# Minibinder variants against a Loigolactobacillus DUF2187 protein

Target, the DUF2187 domain-containing protein from Loigolactobacillus: MDNILTIKLTNGQTITLNEVSTVAVTTNDAVIETTSHDFLNIGRAVKYDITYEGSQHKVFAAEDIASADVVEK

Starting minibinder: SSRGRFRIRVRRDGGIVKIIFDRRDEALARRAIERVLGISPSNFRASGDDLVFYLSERAFRRYAARNPSARNFEDAVLLIIEEMPRAAQ

Predicted starting complex, target first:
Amino acid sequence: MDNILTIKLTNGQTITLNEVSTVAVTTNDAVIETTSHDFLNIGRAVKYDITYEGSQHKVFAAEDIASADVVEK
Amino acid sequence: SSRGRFRIRVRRDGGIVKIIFDRRDEALARRAIERVLGISPSNFRASGDDLVFYLSERAFRRYAARNPSARNFEDAVLLIIEEMPRAAQ
């Protein structure tokens, strides 16, 4: 099952990540590892670390993300 | 500022909720779950370096609803996480 995550940044850029497996959501108290479509629902995030294409990582500060959309294949 | 953070994995699959803690945080995790959800520690299992809390999603929502701040699954998880540093007291 391949999850495609499309992220719109606050600066207007769009980033597409293929084969997303997990998102590690960092808050002040914890790092919460979850699936891609639930990660924006976790409040108080300071950053996201997205694992894609097996073992590749893309890291975003939470304030840099305007929206995200997940398509499951 | 950056501080030490708990590492937690959350899974929802097949109607089962799993919250997976580092085994080193066992005492804090058990106390946090008990304080937030009112559940005795029997819903925990050790698995290697992990401590796994689990129950049906329906039961989880029912226990979480006892806490008026736990409006949904994500809020309940955050309340547990916020309680962990306080559970040492």
């Amino acid at each position: 099952m391949d999850n495609i995550l499309t992220i719109k940044l606050t600066n207007g850029q769009t980033i597409t990540l293929n084969e997303v497996s997990t998102v590690a959501v960092t808050t002040n108290d914890a790092v919460i590892e979850t699936t891609s479509h639930d990660f924006l629902n976790i409040g108080r995030a300071v950053k996201y670390d997205i694992t894609y294409e097996g073992s590749q990582h893309k890291v975003f500060a939470a304030e840099d993300i305007a929206s995200a959309d997940v398509v499951e294949k | 500022s950056s501080r030490g953070r708990f590492r937690i994995r959350v899974r929802r699959d097949g109607g089962i909720v799993k919250i997976i803690f580092d085994r080193r945080d066992e005492a804090l995790a058990r106390r946090a779950i008990e304080r937030v959800l009112g559940i005795s520690p029997s819903n925990f299992r050790a698995s290697g370096d992990d401590l796994v809390f689990y129950l049906s999603e329906r039961a989880f929502r029912r226990y979480a609803a006892r806490n008026p701040s736990a409006r949904n699954f994500e809020d309940a998880v955050l309340l547990i996480i916020e309680e962990m540093p306080r559970a040492a007291q």

Every structure and outcome here is a computer's prediction about the interface, not a bench measurement.

1. The first mutant makes three binder swaps: Asn67→Ser, Leu78→Glu and Glu83→Asp. Only Leu78, on helix 3, has a steady partner, the target's Gly43. Predicted affinity decreases sharply, and no reliable pose emerges. A charge may be costly where leucine was packed, though the other swaps could contribute. The start remains the working design.

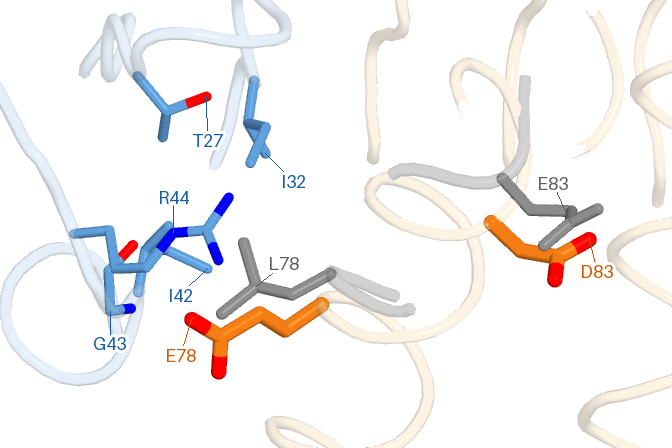
Leu78→Glu and Glu83→Asp near target Ile42, Gly43 and Arg44, with old side chains gray, new ones orange and target residues blue. Throughout, dashed lines are the polar contacts of just the one model drawn; a bond that most other predictions lack is treated as absent in the text.

2. Phe6→Asn changes a strand 1 residue whose backbone hydrogen-bonds to target Asp29 and Val31, while Ile81→Phe changes a helix 3 residue resting on target Asp29, Ala30 and Ile32. The mutant underperforms badly in silico. Its placement is uncertain, but asparagine is a poor strand former, and phenylalanine may not fit isoleucine's space.

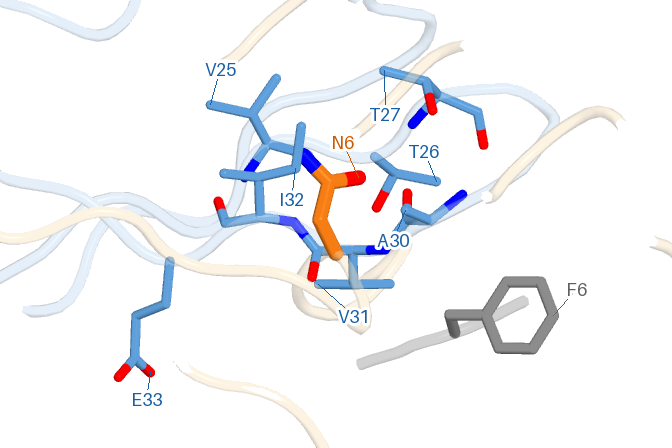
Phe6→Asn, overlaid on the working design's pose beside target Ala30, Val31 and Ile32.

3. Next come Arg11→Gln, Arg12→Lys and Ile81→Leu. Arg11 holds target Glu33 through a salt bridge and a hydrogen bond to its backbone, Arg12 grazes target Asp38, and Ile81 covers the patch around target Ala30. Computed binding goes down, with no trustworthy pose. The lost charge at 11 or the altered branching at 81 could be responsible.

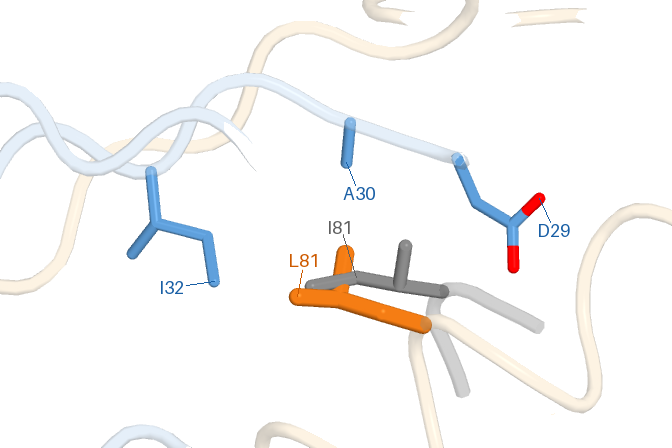
Ile81→Leu beside target Asp29, Ala30 and Ile32.

4. Arg7→Gly and Arg11→His replace both strand 1 arginines that form salt bridges with target Glu33. The modelled interface deteriorates severely, leaving the binder without a clear position. Neither new residue is reliably positive, and flexible glycine may also loosen the strand.

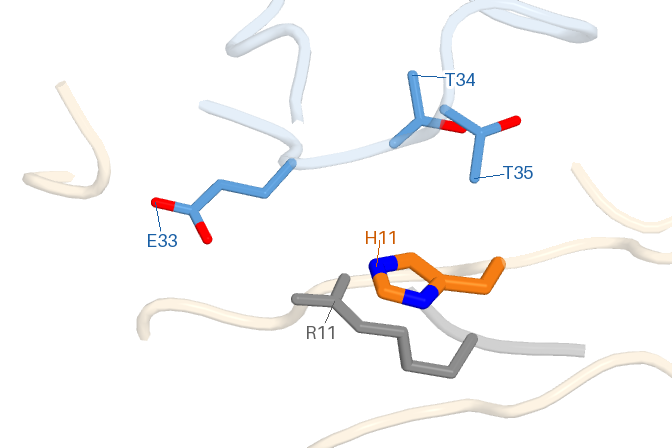
Arg11→His near target Glu33, Thr34 and Thr35.

5. Arg5→Trp joins Phe6→Val, at the start of the strand pairing. Binder Arg5 sits in a loop, lying against target Thr26 and Asn28 through Ala30 and hydrogen-bonding to the backbone of target Thr27. Predicted affinity decreases. No dependable contacts can be read, but since valine suits strands, tryptophan's bulk or the missing phenyl ring seems the likelier cause.

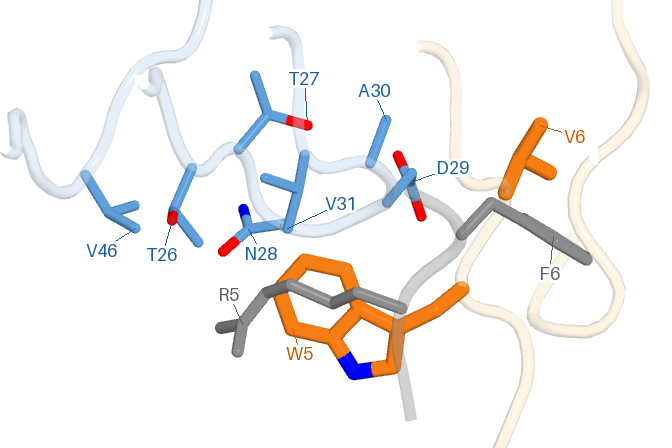
Arg5→Trp and Phe6→Val along target Thr26 through Val31.

6. This mutant combines Arg5→His, at the target's Asp29 loop, Arg11→Lys, opposite target Glu33, and Glu74→Gln. On helix 3, Glu74 touches target Asn41 and lies near the like-charged target Asp38. The combination underperforms in silico and docks ambiguously. Any relief from charge repulsion is apparently outweighed, perhaps by the loss of the arginines' reach and hydrogen bonds.

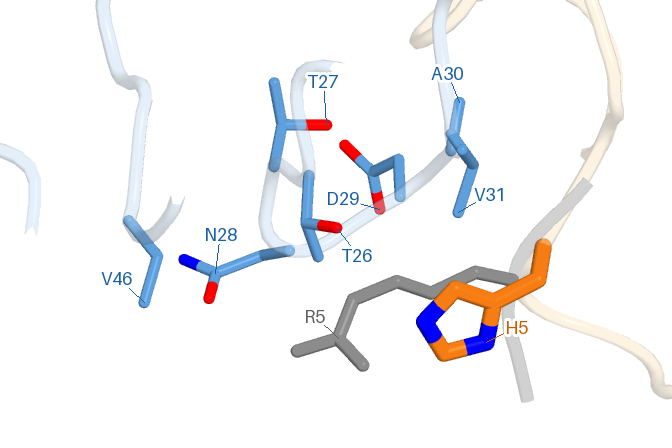
Arg5→His beside target Thr26 through Ala30.

7. Arg11→Thr shortens a partner of target Glu33, while Leu78→Val and Ile81→Lys alter the helix face that meets target Gly43 and Ile32. Computed binding goes down steeply, and the complex is poorly defined. Burying lysine against a nonpolar patch is a plausible penalty, on top of the lost salt bridge.

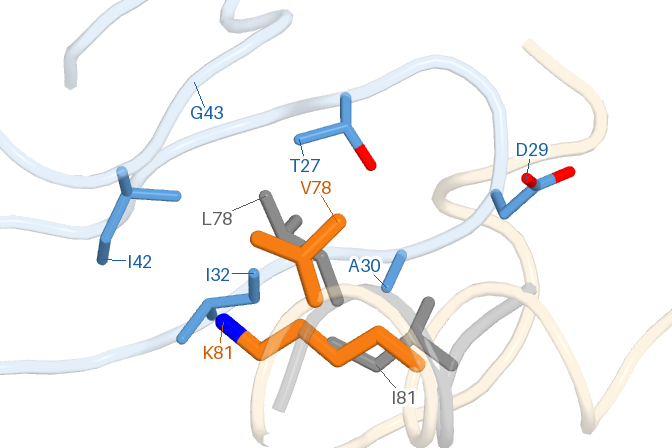
Ile81→Lys and Leu78→Val, overlaid on the working design's pose near target Ala30, Ile32 and Gly43.

8. Arg5→Glu, Phe6→Tyr and Ile81→Met all change residues in contact with target Asp29. A large decrease in predicted affinity follows, with no convincing pose. The new glutamate may repel that aspartate, though its effect cannot be separated from the others.

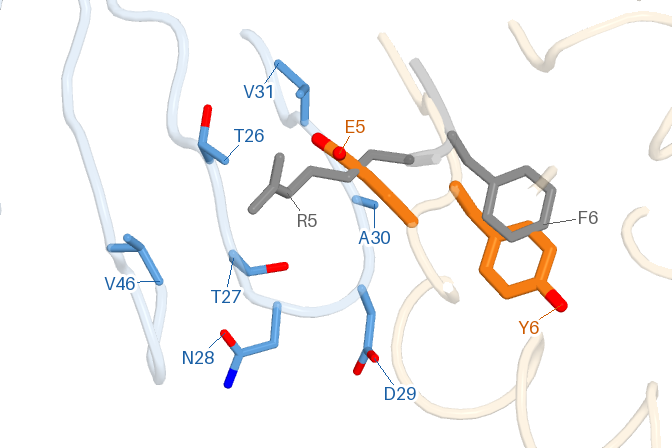
Arg5→Glu and Phe6→Tyr near target Asn28, Asp29 and Ala30.

9. Both Leu78→Tyr and Pro85→Ala fall on helix 3, where Leu78 meets target Gly43 and Pro85 skims target Asp29. The modelled interface improves, and this becomes the working design. The binder shifts, setting Tyr78 against target Asp38 and Ile42, while Ala85 makes only faint contact. Binder Gln89 gains a hydrogen bond to the backbone of target Asp29 as binder Phe6 loses its own. The ring's broader surface may help, as may exchanging proline for helix-friendly alanine.

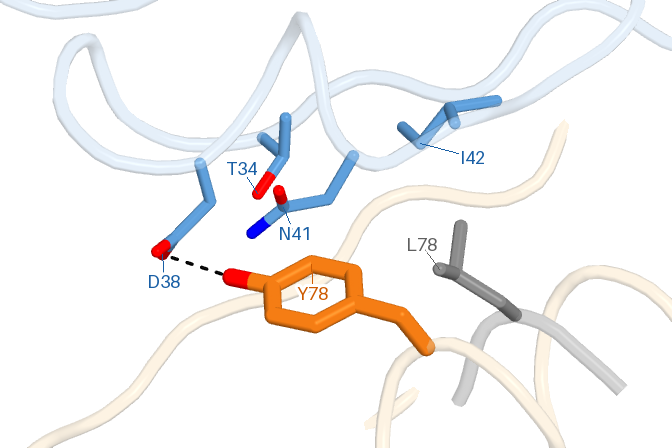
Leu78→Tyr near target Asp38 and Ile42, with the old binder overlaid on the new pose.

10. Arg35→Ser, on helix 1 with no steady target contact, accompanies Tyr78→Glu and Ala85→Pro. Tyr78 leans on target Asp38 and Ile42, and Ala85 brushes target Asp29 and Ala30. Computed binding goes down. Glu78 touches target Gly43 and hydrogen-bonds to its backbone, Pro85 rests on target Asp29, and binder Arg7 loses its salt bridge. Both mutants with Glu78 have now lost ground, suggesting that this position prefers nonpolar packing, though neither tests it alone.

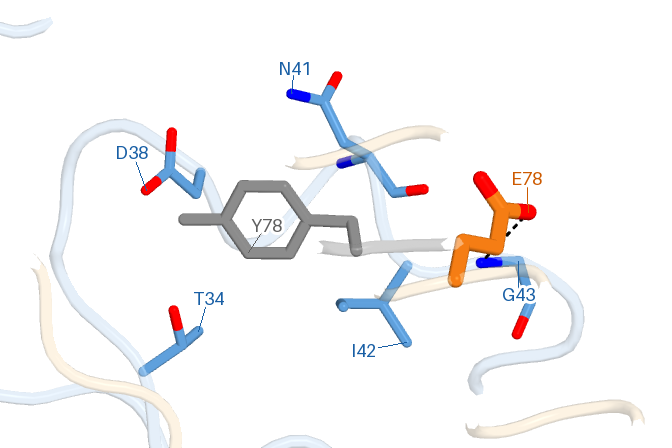
Tyr78→Glu beside target Asp38, Ile42 and Gly43.

11. Arg7→Glu and Ile8→Lys change neighbors that both meet target Val31 and Glu33, Arg7 through packing and a salt bridge, Ile8 through backbone hydrogen bonds. In silico, the mutant underperforms by a wide margin and finds no settled position. Glu7 probably repels target Glu33, and lysine may support the paired strand less well than isoleucine.

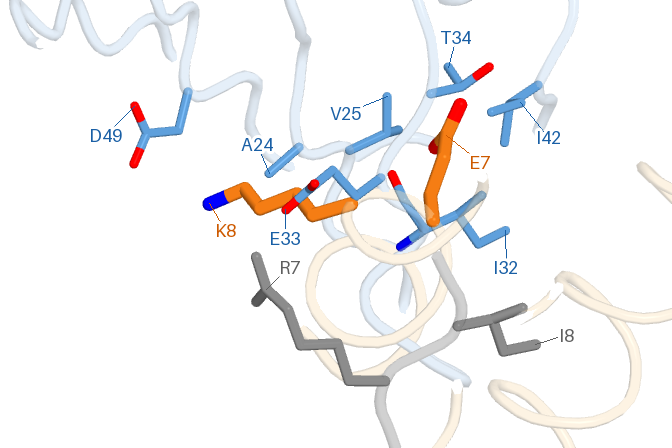
Ile8→Lys and Arg7→Glu, overlaid on the working design's pose near target Ile32 and Glu33.

12. The swaps here are Arg5→Trp, Arg7→Ile and Glu82→Ile. The old residues make polar links to the target's Thr27 backbone, Glu33 side chain and Gly43 backbone, respectively. Predicted affinity decreases greatly. Without a reliable pose the cause is open, but the new hydrophobic side chains may fit these spots poorly.

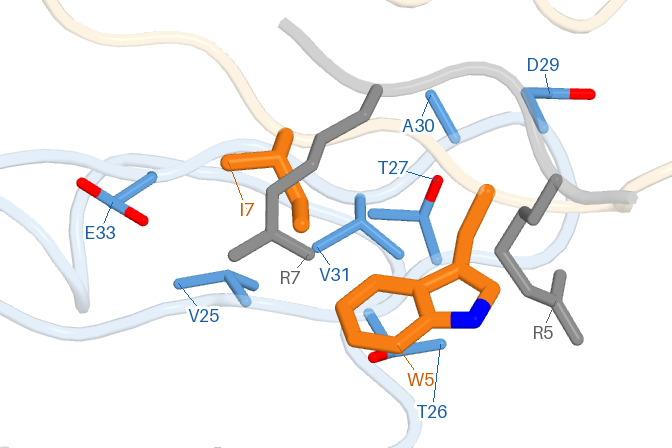
Arg5→Trp and Arg7→Ile, overlaid on the working design's pose beside target Thr27, Val31 and Glu33.

13. Val10→Lys changes a residue whose backbone pairs with target Glu33, and Ala85→His enlarges one that just reaches target Asp29 and Ala30. The modelled interface deteriorates drastically, and no clear docking remains. Lysine can make the same backbone bonds as valine, so the trouble more likely lies in accommodating either larger side chain.

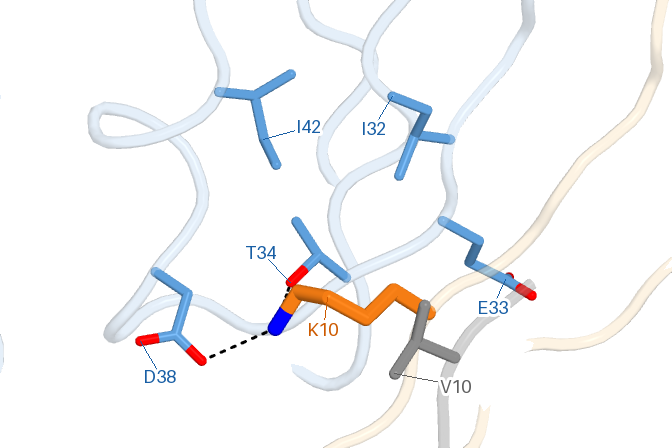
Val10→Lys near target Ile32, Glu33 and Thr34.

14. Arg12→Lys, Tyr78→Leu and Glu82→Asp come together. Beforehand, Arg12 grazes target Asp38, Tyr78 covers target Asp38 and Ile42, and Glu82 hydrogen-bonds to the backbone of target Gly43. Computed binding goes up sharply, giving a new working design. The pose shifts: Leu78 returns to target Gly43, and Asp82 forms a salt bridge with target Arg44 despite lying near target Asp29. Lys12 still makes only light contact. Binder Phe6 regains its backbone bond to target Asp29, and binder Arg86 no longer sits near the like-charged target Arg44. Better strand pairing and charge matching may explain the gain, which comes even though binder Arg7 loses its salt bridge.

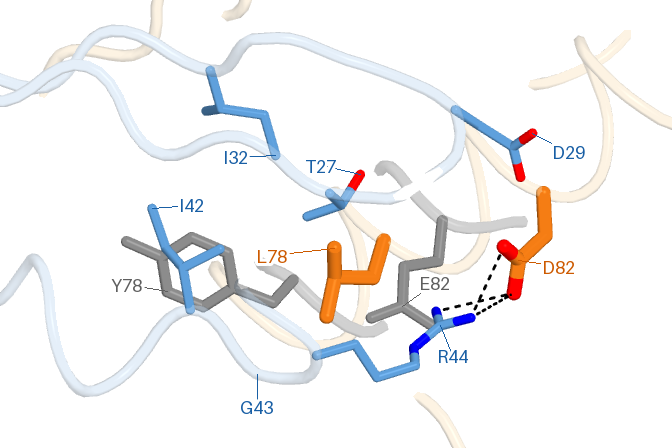
Tyr78→Leu and Glu82→Asp near target Asp29, Gly43 and Arg44, with the old binder overlaid on the new pose.

15. Phe6→Pro and Ile81→Val replace two residues resting on target Ala30, with Phe6 also pairing with target Asp29 and Val31. Predicted affinity decreases steeply. Pro6 keeps the bond to target Val31 but loses the one to Asp29, as expected for a residue with no backbone NH. Val81 still reaches its patch, but binder Ile8 and Val10 come off target Ile32. A disturbed strand is the likely cause, although the smaller valine may contribute.

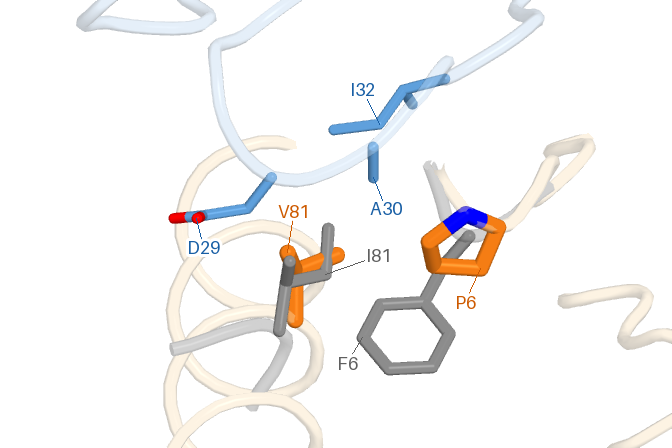
Ile81→Val and Phe6→Pro beside target Asp29, Ala30 and Ile32.

16. Ile8→Asn and Ile81→Asn replace two side chains packed against target Ile32, and Glu74→Lys reverses a charge beside target Asp38, Asn41 and Ile42. The mutant heavily underperforms in silico, with no credible pose. Lysine should suit the nearby aspartate, so suspicion falls mainly on the polar asparagines in a hydrophobic cluster.

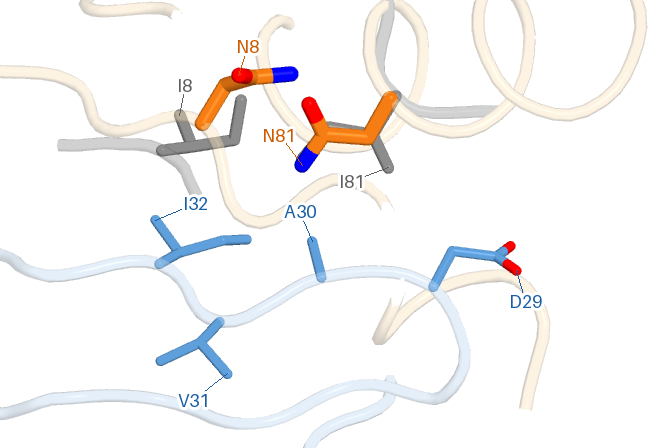
Ile8→Asn and Ile81→Asn, overlaid on the working design's pose near target Ala30 and Ile32.

17. Arg5→Leu changes the residue lying along target Thr26 through Ala30, while Leu55→Met in strand 4 and Ala70→Val in a loop involve no steady target contact. Predicted affinity increases, and all three swaps enter the working design. Leu5 nestles against target Asp29, Ala30 and Val31. Binder Glu74 gains a hydrogen bond to target Asn41, while binder Val10 loses packing on target Ile32 and Thr34. Compact leucine may fit here better than arginine, though the other swaps could act through the fold.

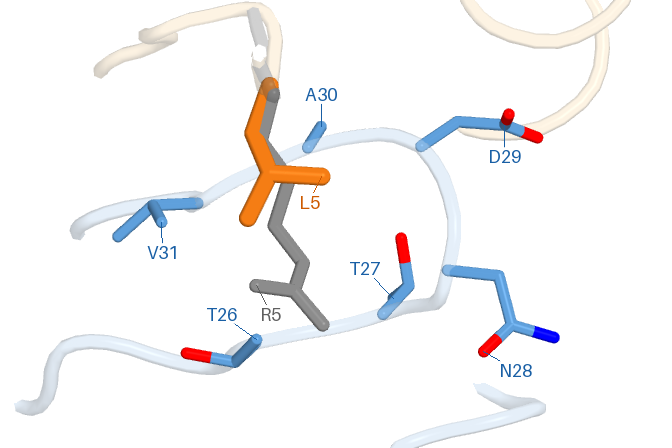
Arg5→Leu beside target Asp29, Ala30 and Val31.

18. Ile8→Trp and Arg9→His alter strand residues touching target Ile32 and Glu33, and Glu74→Met replaces the hydrogen-bond partner of target Asn41. Computed binding goes down a long way, and the binder's position becomes uncertain. Tryptophan may crowd the paired strands, and methionine is unlikely to preserve that hydrogen bond.

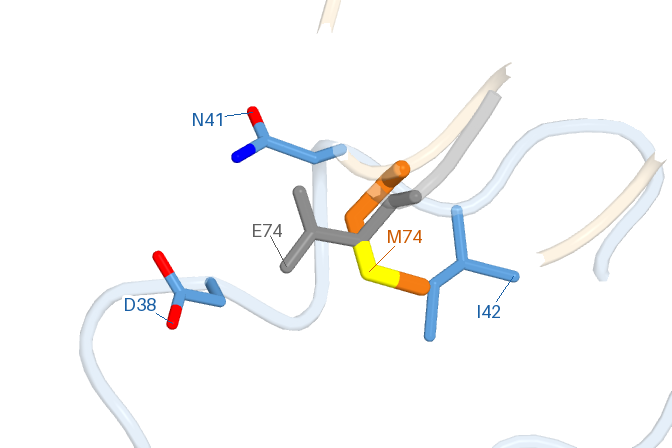
Glu74→Met, overlaid on the working design's pose near target Asp38, Asn41 and Ile42.

The best design overall is mutant 17, with predicted binding far above the start. It carries Arg5→Leu, Arg12→Lys, Leu55→Met, Ala70→Val, Glu82→Asp and Pro85→Ala.

Final sequence: SSRGLFRIRVRKDGGIVKIIFDRRDEALARRAIERVLGISPSNFRASGDDLVFYMSERAFRRYAARNPSVRNFEDAVLLIIDEMARAAQ

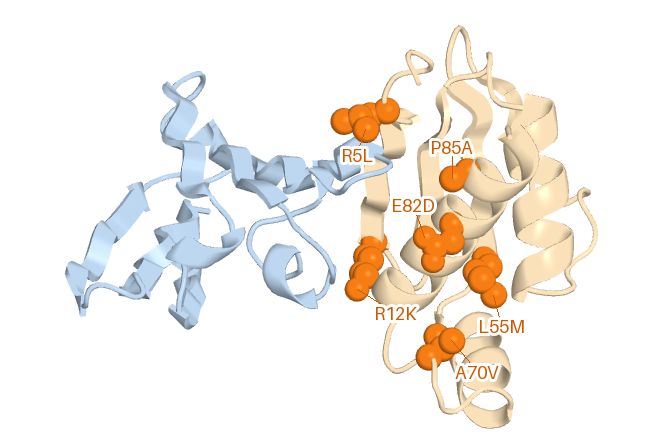
The final complex, with the target pale blue, the binder pale orange and side chains that differ from the start as orange spheres.

Against this target, the predictions favor a binder strand that pairs through positions 6, 8 and 10 with the backbone of target Asp29, Val31 and Glu33. Nonpolar side chains of well-matched size support it: Phe6, Ile8 and Ile81 over target Ala30 and Ile32, Leu5 at target Val31, and Leu78 over target Ile42 and Gly43.

Around that core, they favor salt bridges from binder Arg11, Lys12 and Asp82 to target Glu33, Asp38 and Arg44, respectively, along with Glu74 hydrogen-bonded to target Asn41 and a small alanine at 85. They disfavor proline or asparagine in the pairing strand, lysine at 8, 10 or 81, glutamate at 5, 7 or 78, and large rings at 5, 8 or 81. Because every mutant combines swaps, each single-position preference remains an inference.